User: Which surface of this BLUF domain-containing protein from Delftia does my 73-residue minibinder cover?

Target: MRENSLECFLYHSQLAPGADTTCIAGIIKAARTFNWSAGITGMLVFDGERFFQYVEGPPEQLALLVESISRDERHINFTPLFPQARLDQRRFAKWSMAYVIVEDTEPLGTISELKGPGALDKLQELLPLLDAQ

Starting binder: SREANVIKIMFSLYDFADRTGLFSSPENLPVFDDALIKLAEGKITEDEFKQRLKGKVNEDLLKEAVERFRAMQ

The two are predicted to dock like this:
Amino acid sequence: MRENSLECFLYHSQLAPGADTTCIAGIIKAARTFNWSAGITGMLVFDGERFFQYVEGPPEQLALLVESISRDERHINFTPLFPQARLDQRRFAKWSMAYVIVEDTEPLGTISELKGPGALDKLQELLPLLDAQ
Amino acid sequence: SREANVIKIMFSLYDFADRTGLFSSPENLPVFDDALIKLAEGKITEDEFKQRLKGKVNEDLLKEAVERFRAMQ
């Protein structure tokens, strides 16, 4: 078992204008490789326009990931929902991806208006509903 | 849009692979990711996808992945 120092981070963003599937493919390949080797777990959600991502892991590796994400030009409107924060135990066994089609009153839109720990709690509440879709 | 649909296919197949264990080892990551993404983009056929992954992943799950891709067309 590694030392118990864990942190987490949650953000949303939008796919950049002009980004194509080659750009997204590059993001996915790089993320899967880095997250596997760095011990990063969590979930990336895409709804056809917006990304929401929760990540957790060792603080130093997570900080490198967050910096890389914040500078990535393949998305815009990068919006952290809380600063990188301490985590007592992992919430995910691996780094997963989900695609969601949301209705006009969208659950993900509700999360994007929240700040702090409430946003994470809301996302976790929604995950079972997203999987049912 | 076409871009959103390709991304939907990518995410759906990755979700299937994660849930079932179709994806099995780090050494196969590049081959698996490249094949899956190209299938979703329409750049290779189902037969080419299966051929690239033959012997690298569970064959029954590979067949199921192709059936799921087909259902999304």

Model: It covers a helical stretch of the target from Thr21 to Trp36, along with neighboring strands that carry Phe46 and Tyr99. The binder's first helix lies against a largely hydrophobic patch, while its second faces the target's Lys29, Arg32 and Trp36. All structures and binding effects here are computed, and none has been tested by experiment.

User: Take the best design so far as the template for each edit. What does Y14W do?

Model: Y14W is predicted to be highly advantageous, and this design becomes the template. On the binder's first helix, Tyr14 rests against the target's Ile28, Arg32 and Met97. Tryptophan keeps the first two and trades Met97 for Tyr99, so its larger ring may better span the gap between the target's helix and strand.

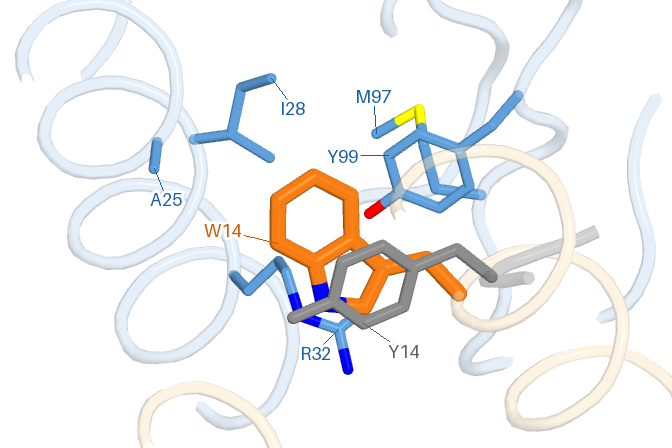
Y14W, with the old side chain in gray, the new one in orange, and target residues including Ile28, Arg32 and Tyr99 in blue. Each close-up shows one of several predicted models, with close polar atoms joined by dashes; some don't hold up in repeat predictions, and the text doesn't count them.

User: What about D33A, on the second helix?

Model: It is predicted to be severely damaging, so the template stands. The binder's Asp33 lies against the target's Lys29 and forms a salt bridge with Arg32. Alanine cannot supply that charge, a plausible cause, although the variant has no reliable modeled placement.

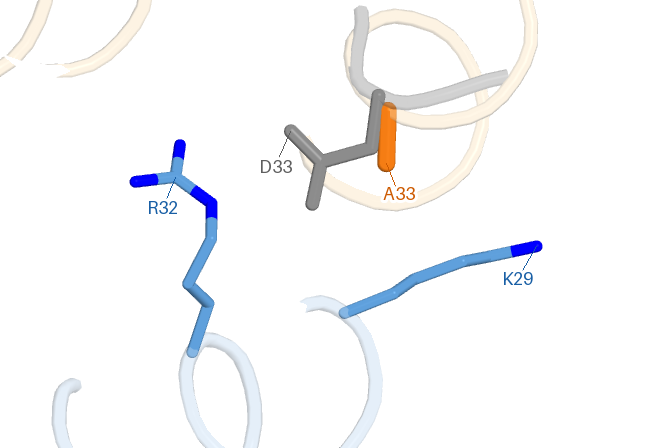
D33A laid onto the template's pose, beside target Lys29 and Arg32.

User: And its neighbor, D34L?

Model: This too is predicted to be very damaging, and the binder keeps Asp34. Its salt bridge to the target's Lys29 gives way to a glancing leucine contact, and hydrogen bonds to target Tyr99 and Thr21 disappear elsewhere. The lysine seems to need a charged partner.

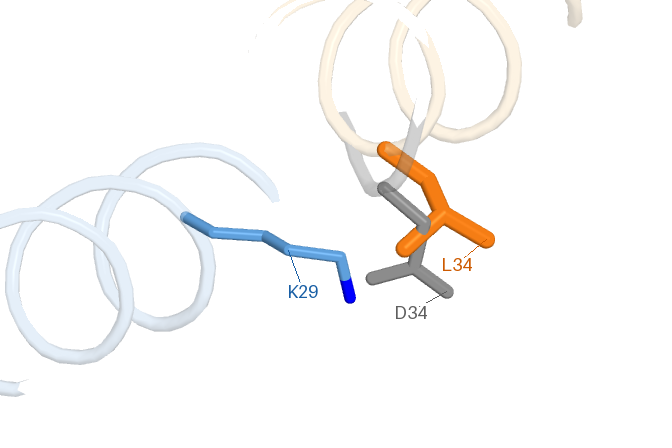
D34L next to the target's Lys29.

User: How does P26Y fare?

Model: P26Y is predicted to be tolerated, with no real change, and is not carried forward. Proline and tyrosine both meet the target's Trp36 from the second helix, and the aromatic ring apparently adds little.

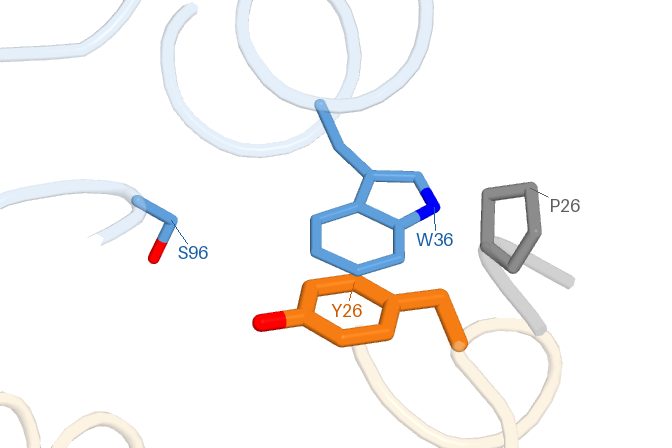
P26Y with target Trp36 and Ser96.

User: What happens with I7L?

Model: The edit is predicted to be advantageous and joins the template. Before it, the template's Ile7 contacts only the target's Phe46, whereas leucine also reaches Thr21 and Ile24. Branching farther from the backbone may fit this patch better, even though binder Glu41 loses a hydrogen bond to target Thr21.

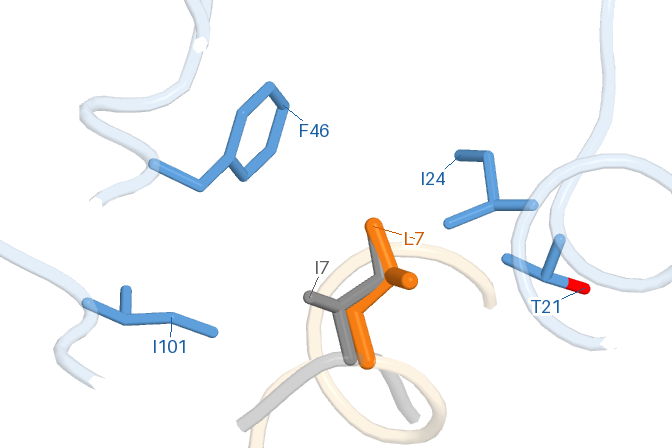
I7L among target Thr21, Ile24, Phe46 and Ile101.

User: And W14H?

Model: Histidine is predicted to be strongly damaging, so the binder's Trp14 stays. The variant cannot be placed with confidence, but a smaller, more polar ring probably fails to replace tryptophan against the target's Ile28, Arg32 and Tyr99.

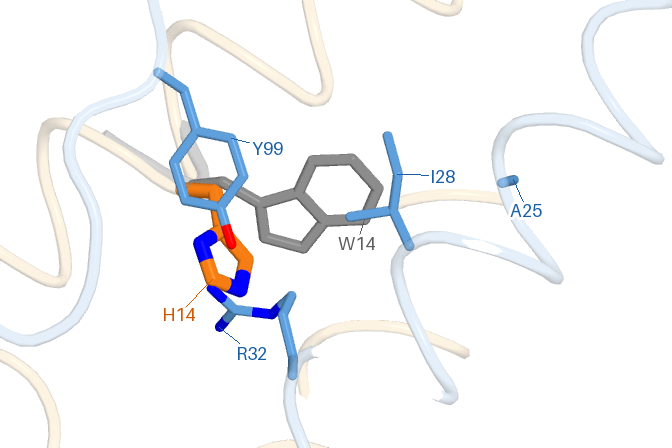
W14H superimposed on the template's pose, near target Ile28, Arg32 and Tyr99.

User: What does the pair A4M/D15N do?

Model: Together they are predicted to be advantageous, and both first-helix edits are kept. Binder Met4 reaches the target's Phe46 and Gly48, where alanine has no lasting contact. Binder Asn15 preserves the hydrogen bond to the target's Tyr99 backbone, adds contact with Trp95 and removes a negative charge near Asp131. Either edit could account for the gain, which comes despite binder Phe11 losing some packing and Asp18 a salt bridge.

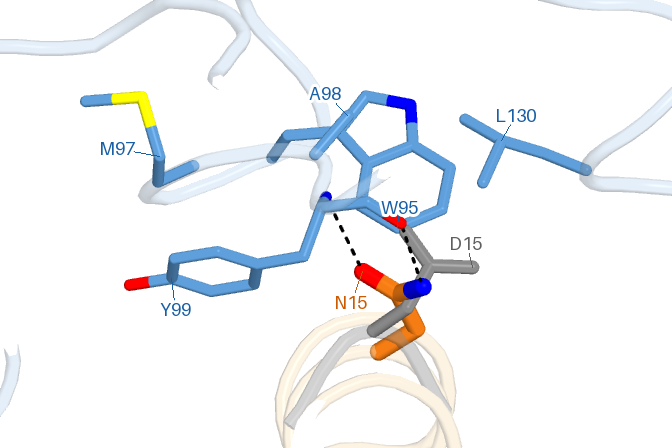
D15N with target Trp95, Met97 and Tyr99.

User: What about F23V, in the binder's loop?

Model: F23V is predicted to be advantageous and enters the template. Phenylalanine only grazes the target's Arg32, while valine settles against Trp36. The smaller residue may help the whole binder seat itself, since its Phe11 regains target Phe46, its Asp18 recovers the salt bridge to target Arg32, and its Asp34 packs against target Lys29.

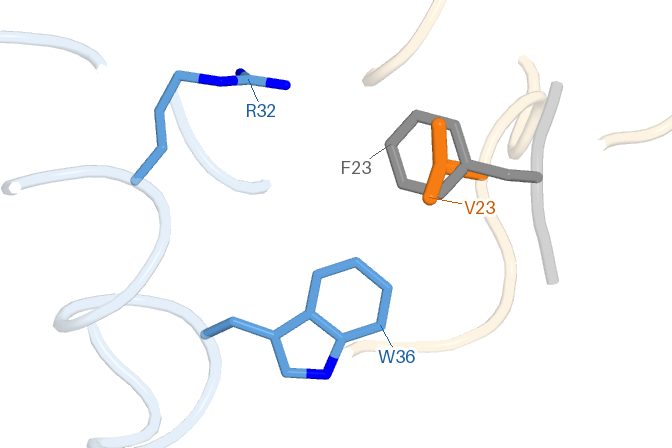
F23V near target Arg32 and Trp36.

User: How does L7F/E41N compare?

Model: This design is predicted to be tolerated but no better, leaving the template unchanged. Binder Phe7 adds the target's Phe51 to leucine's contacts, and on the second helix Asn41 hydrogen-bonds to target Thr21 instead of Thr22. Binder Phe11 meanwhile exchanges target Ile28 for Leu44, so gains and losses may cancel.

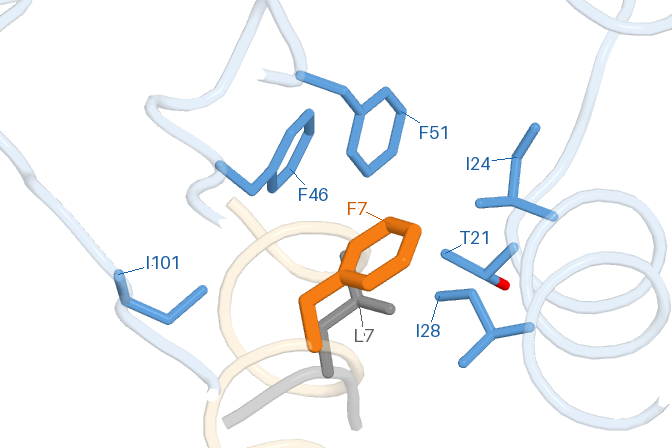
L7F among target Thr21, Ile24, Phe46 and Phe51.

User: And E41K alone?

Model: The charge reversal is predicted to be tolerated, with about the same result, so Glu41 stays in the binder. Both side chains hydrogen-bond to the target's Thr22, which suggests that charge matters little beside this neutral hydroxyl.

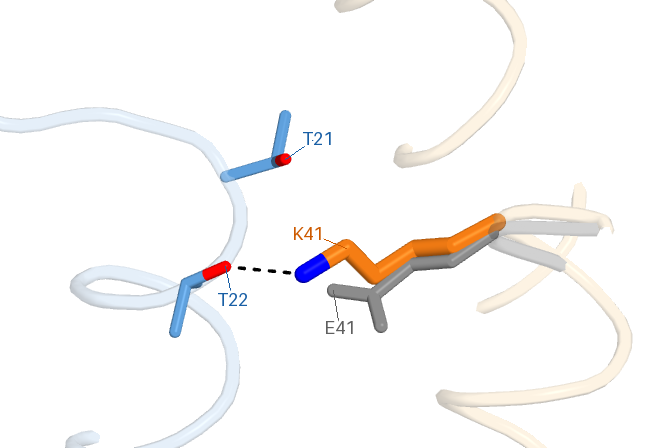
E41K beside target Thr21 and Thr22.

User: What comes of R19G/I37Y?

Model: The combination is predicted to be damaging and is set aside. Binder Arg19 leans on the target's Trp95, whereas glycine merely brushes Lys94. Tyrosine at binder position 37 keeps target Ala25 but loses Lys29. Glycine may loosen the first helix, or tyrosine may fit poorly on the second, and this design cannot separate the two.

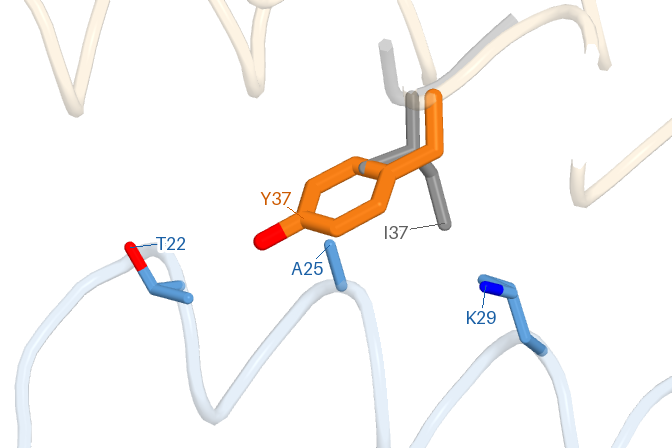
I37Y with target Thr22, Ala25 and Lys29.

User: And F11W/I37P?

Model: These edits are predicted to be severely damaging, and neither is kept. Tryptophan holds the target's Ile28, Phe46 and Tyr99 but loses phenylalanine's contacts with Val100 and Ile101. Proline gives up target Lys29 and may distort the binder's second helix. Either or both could be responsible.

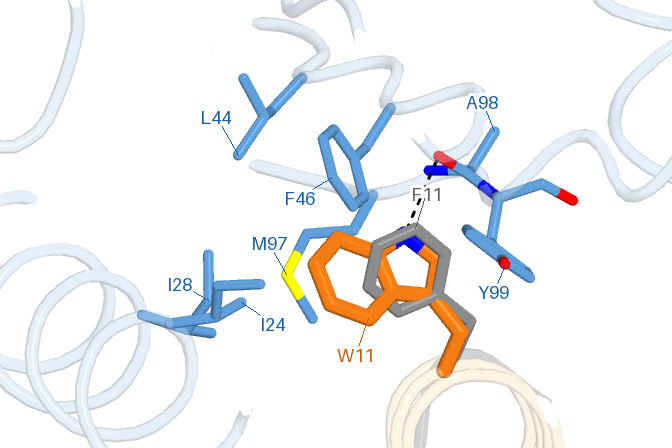
F11W amid target Ile28, Leu44, Phe46 and Tyr99.

User: What does D33Y do?

Model: Tyrosine here is predicted to be highly damaging, so the template keeps Asp33. The ring still touches the target's Lys29 and Arg32, but the salt bridge is gone, and new hydrogen bonds elsewhere do not compensate. Taken with D33A, this points to a need for negative charge.

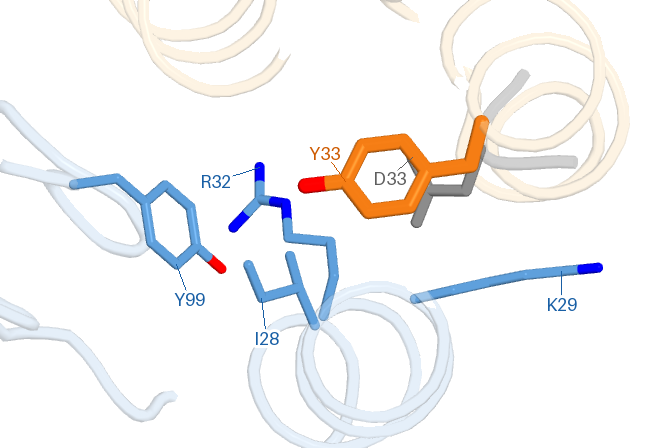
D33Y near target Ile28, Lys29 and Arg32.

User: How about L29P?

Model: L29P is predicted to be damaging and is dropped. The binder's Leu29 lies across the target's Arg32 and Trp36, while proline holds neither, and binder Val23 also loses Trp36. Lacking a backbone amide hydrogen, proline may unsettle the second helix as well.

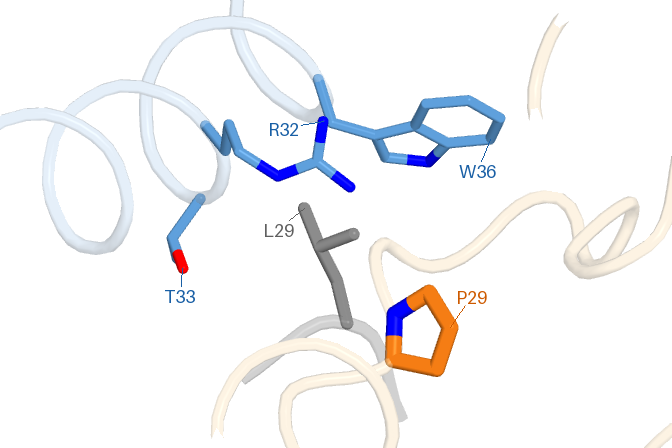
L29P with target Arg32, Thr33 and Trp36.

User: And F11A?

Model: It is predicted to be damaging, so Phe11 remains in the binder. Its ring contacts the target's Ile28, Phe46, Tyr99, Val100 and Ile101. Alanine reaches only Tyr99, probably leaving this hydrophobic patch underfilled.

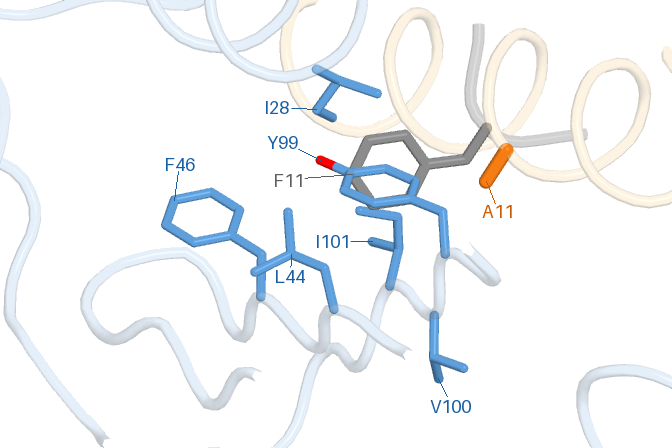
F11A among target Ile28, Phe46, Tyr99, Val100 and Ile101.

User: What is the effect of R19F?

Model: Little changes: R19F is predicted to be tolerated and is not adopted. Phenylalanine keeps arginine's contact with the target's Trp95 and adds Lys94, so packing against this loop appears not to require a positive charge.

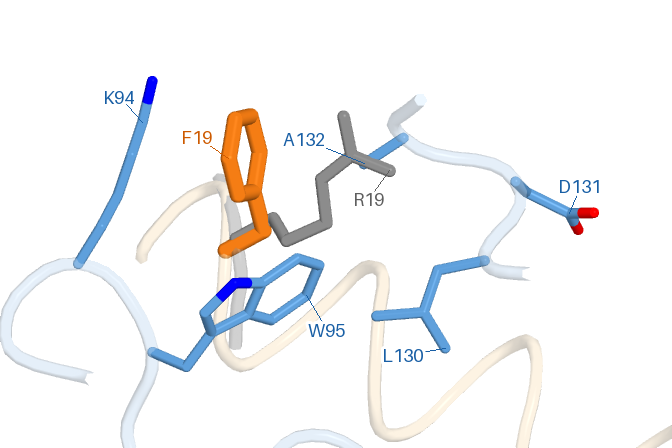
R19F near target Lys94, Trp95 and Asp131.

User: What about D18P?

Model: This edit is predicted to be damaging, and the template stands. Binder Asp18 forms a salt bridge with the target's Arg32, touches Ser96 and hydrogen-bonds to the Met97 backbone. Proline only skims the target's Lys94, Trp95 and Ser96. Lost polar bonds and strain in the first helix may both contribute.

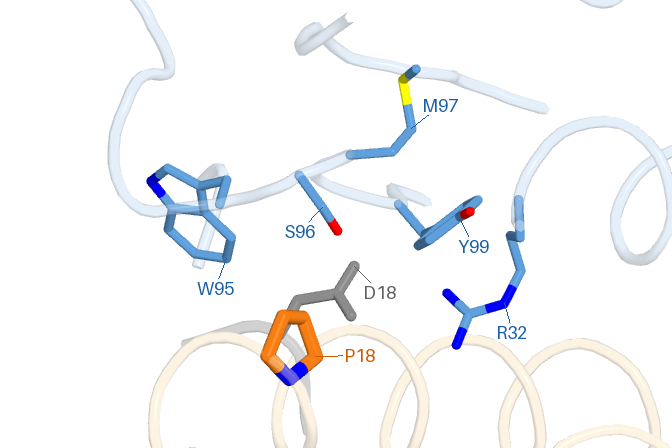
D18P with target Arg32, Trp95, Ser96 and Met97.

User: And V6H?

Model: V6H is predicted to be tolerated, an essentially neutral edit that is not kept. Binder Val6 touches the target's Thr21 from the first helix, while histidine finds no consistent partner, suggesting that this contact contributes little.

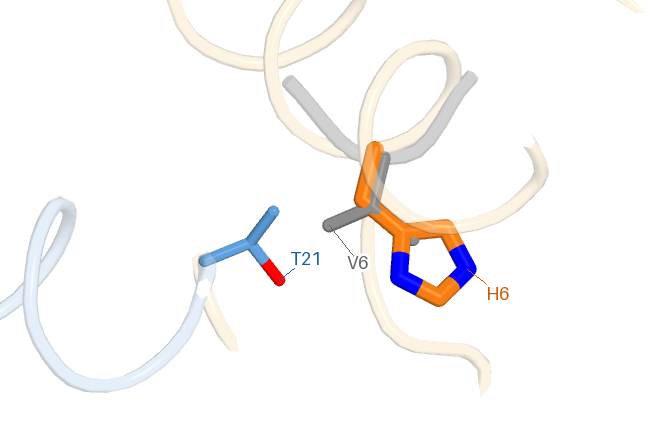
V6H beside target Thr21.

User: Which design comes out best overall?

Model: The one carrying A4M/I7L/Y14W/D15N/F23V. Relative to the start, this set is predicted to be highly advantageous, and its interface is modeled with confidence.

Final binder: SREMNVLKIMFSLWNFADRTGLVSSPENLPVFDDALIKLAEGKITEDEFKQRLKGKVNEDLLKEAVERFRAMQ

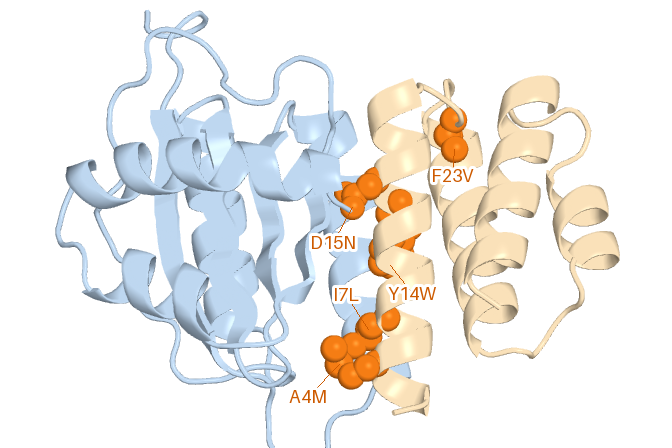
The final complex, with the target in pale blue, the binder in pale orange and side chains that differ from the start as orange spheres.

User: So what does this target want from a binder?

Model: The predictions favor a hydrophobic center on the binder's first helix: leucine at 7 against the target's Ile24 and Phe46, phenylalanine at 11 between its helix and strands, and tryptophan at 14 against its Ile28, Arg32 and Tyr99. Beside that center they favor acidic side chains, with binder Asp18 and Asp33 pairing with target Arg32, and binder Asp34 with target Lys29.

They also favor aliphatic residues, the binder's Val23 and Leu29, against the target's Trp36. Binder Met4 and Asn15 are supported only as a pair, and Met4 has no steady contact in the final model. Binder positions 6, 19, 26 and 41 appear more permissive.

The predictions argue against removing the acids at binder positions 33 and 34, shrinking the aromatics at 11 and 14, or putting proline at 18 or 29. Keeping the binder's Ile37 looks prudent, though its replacements appear only alongside other edits.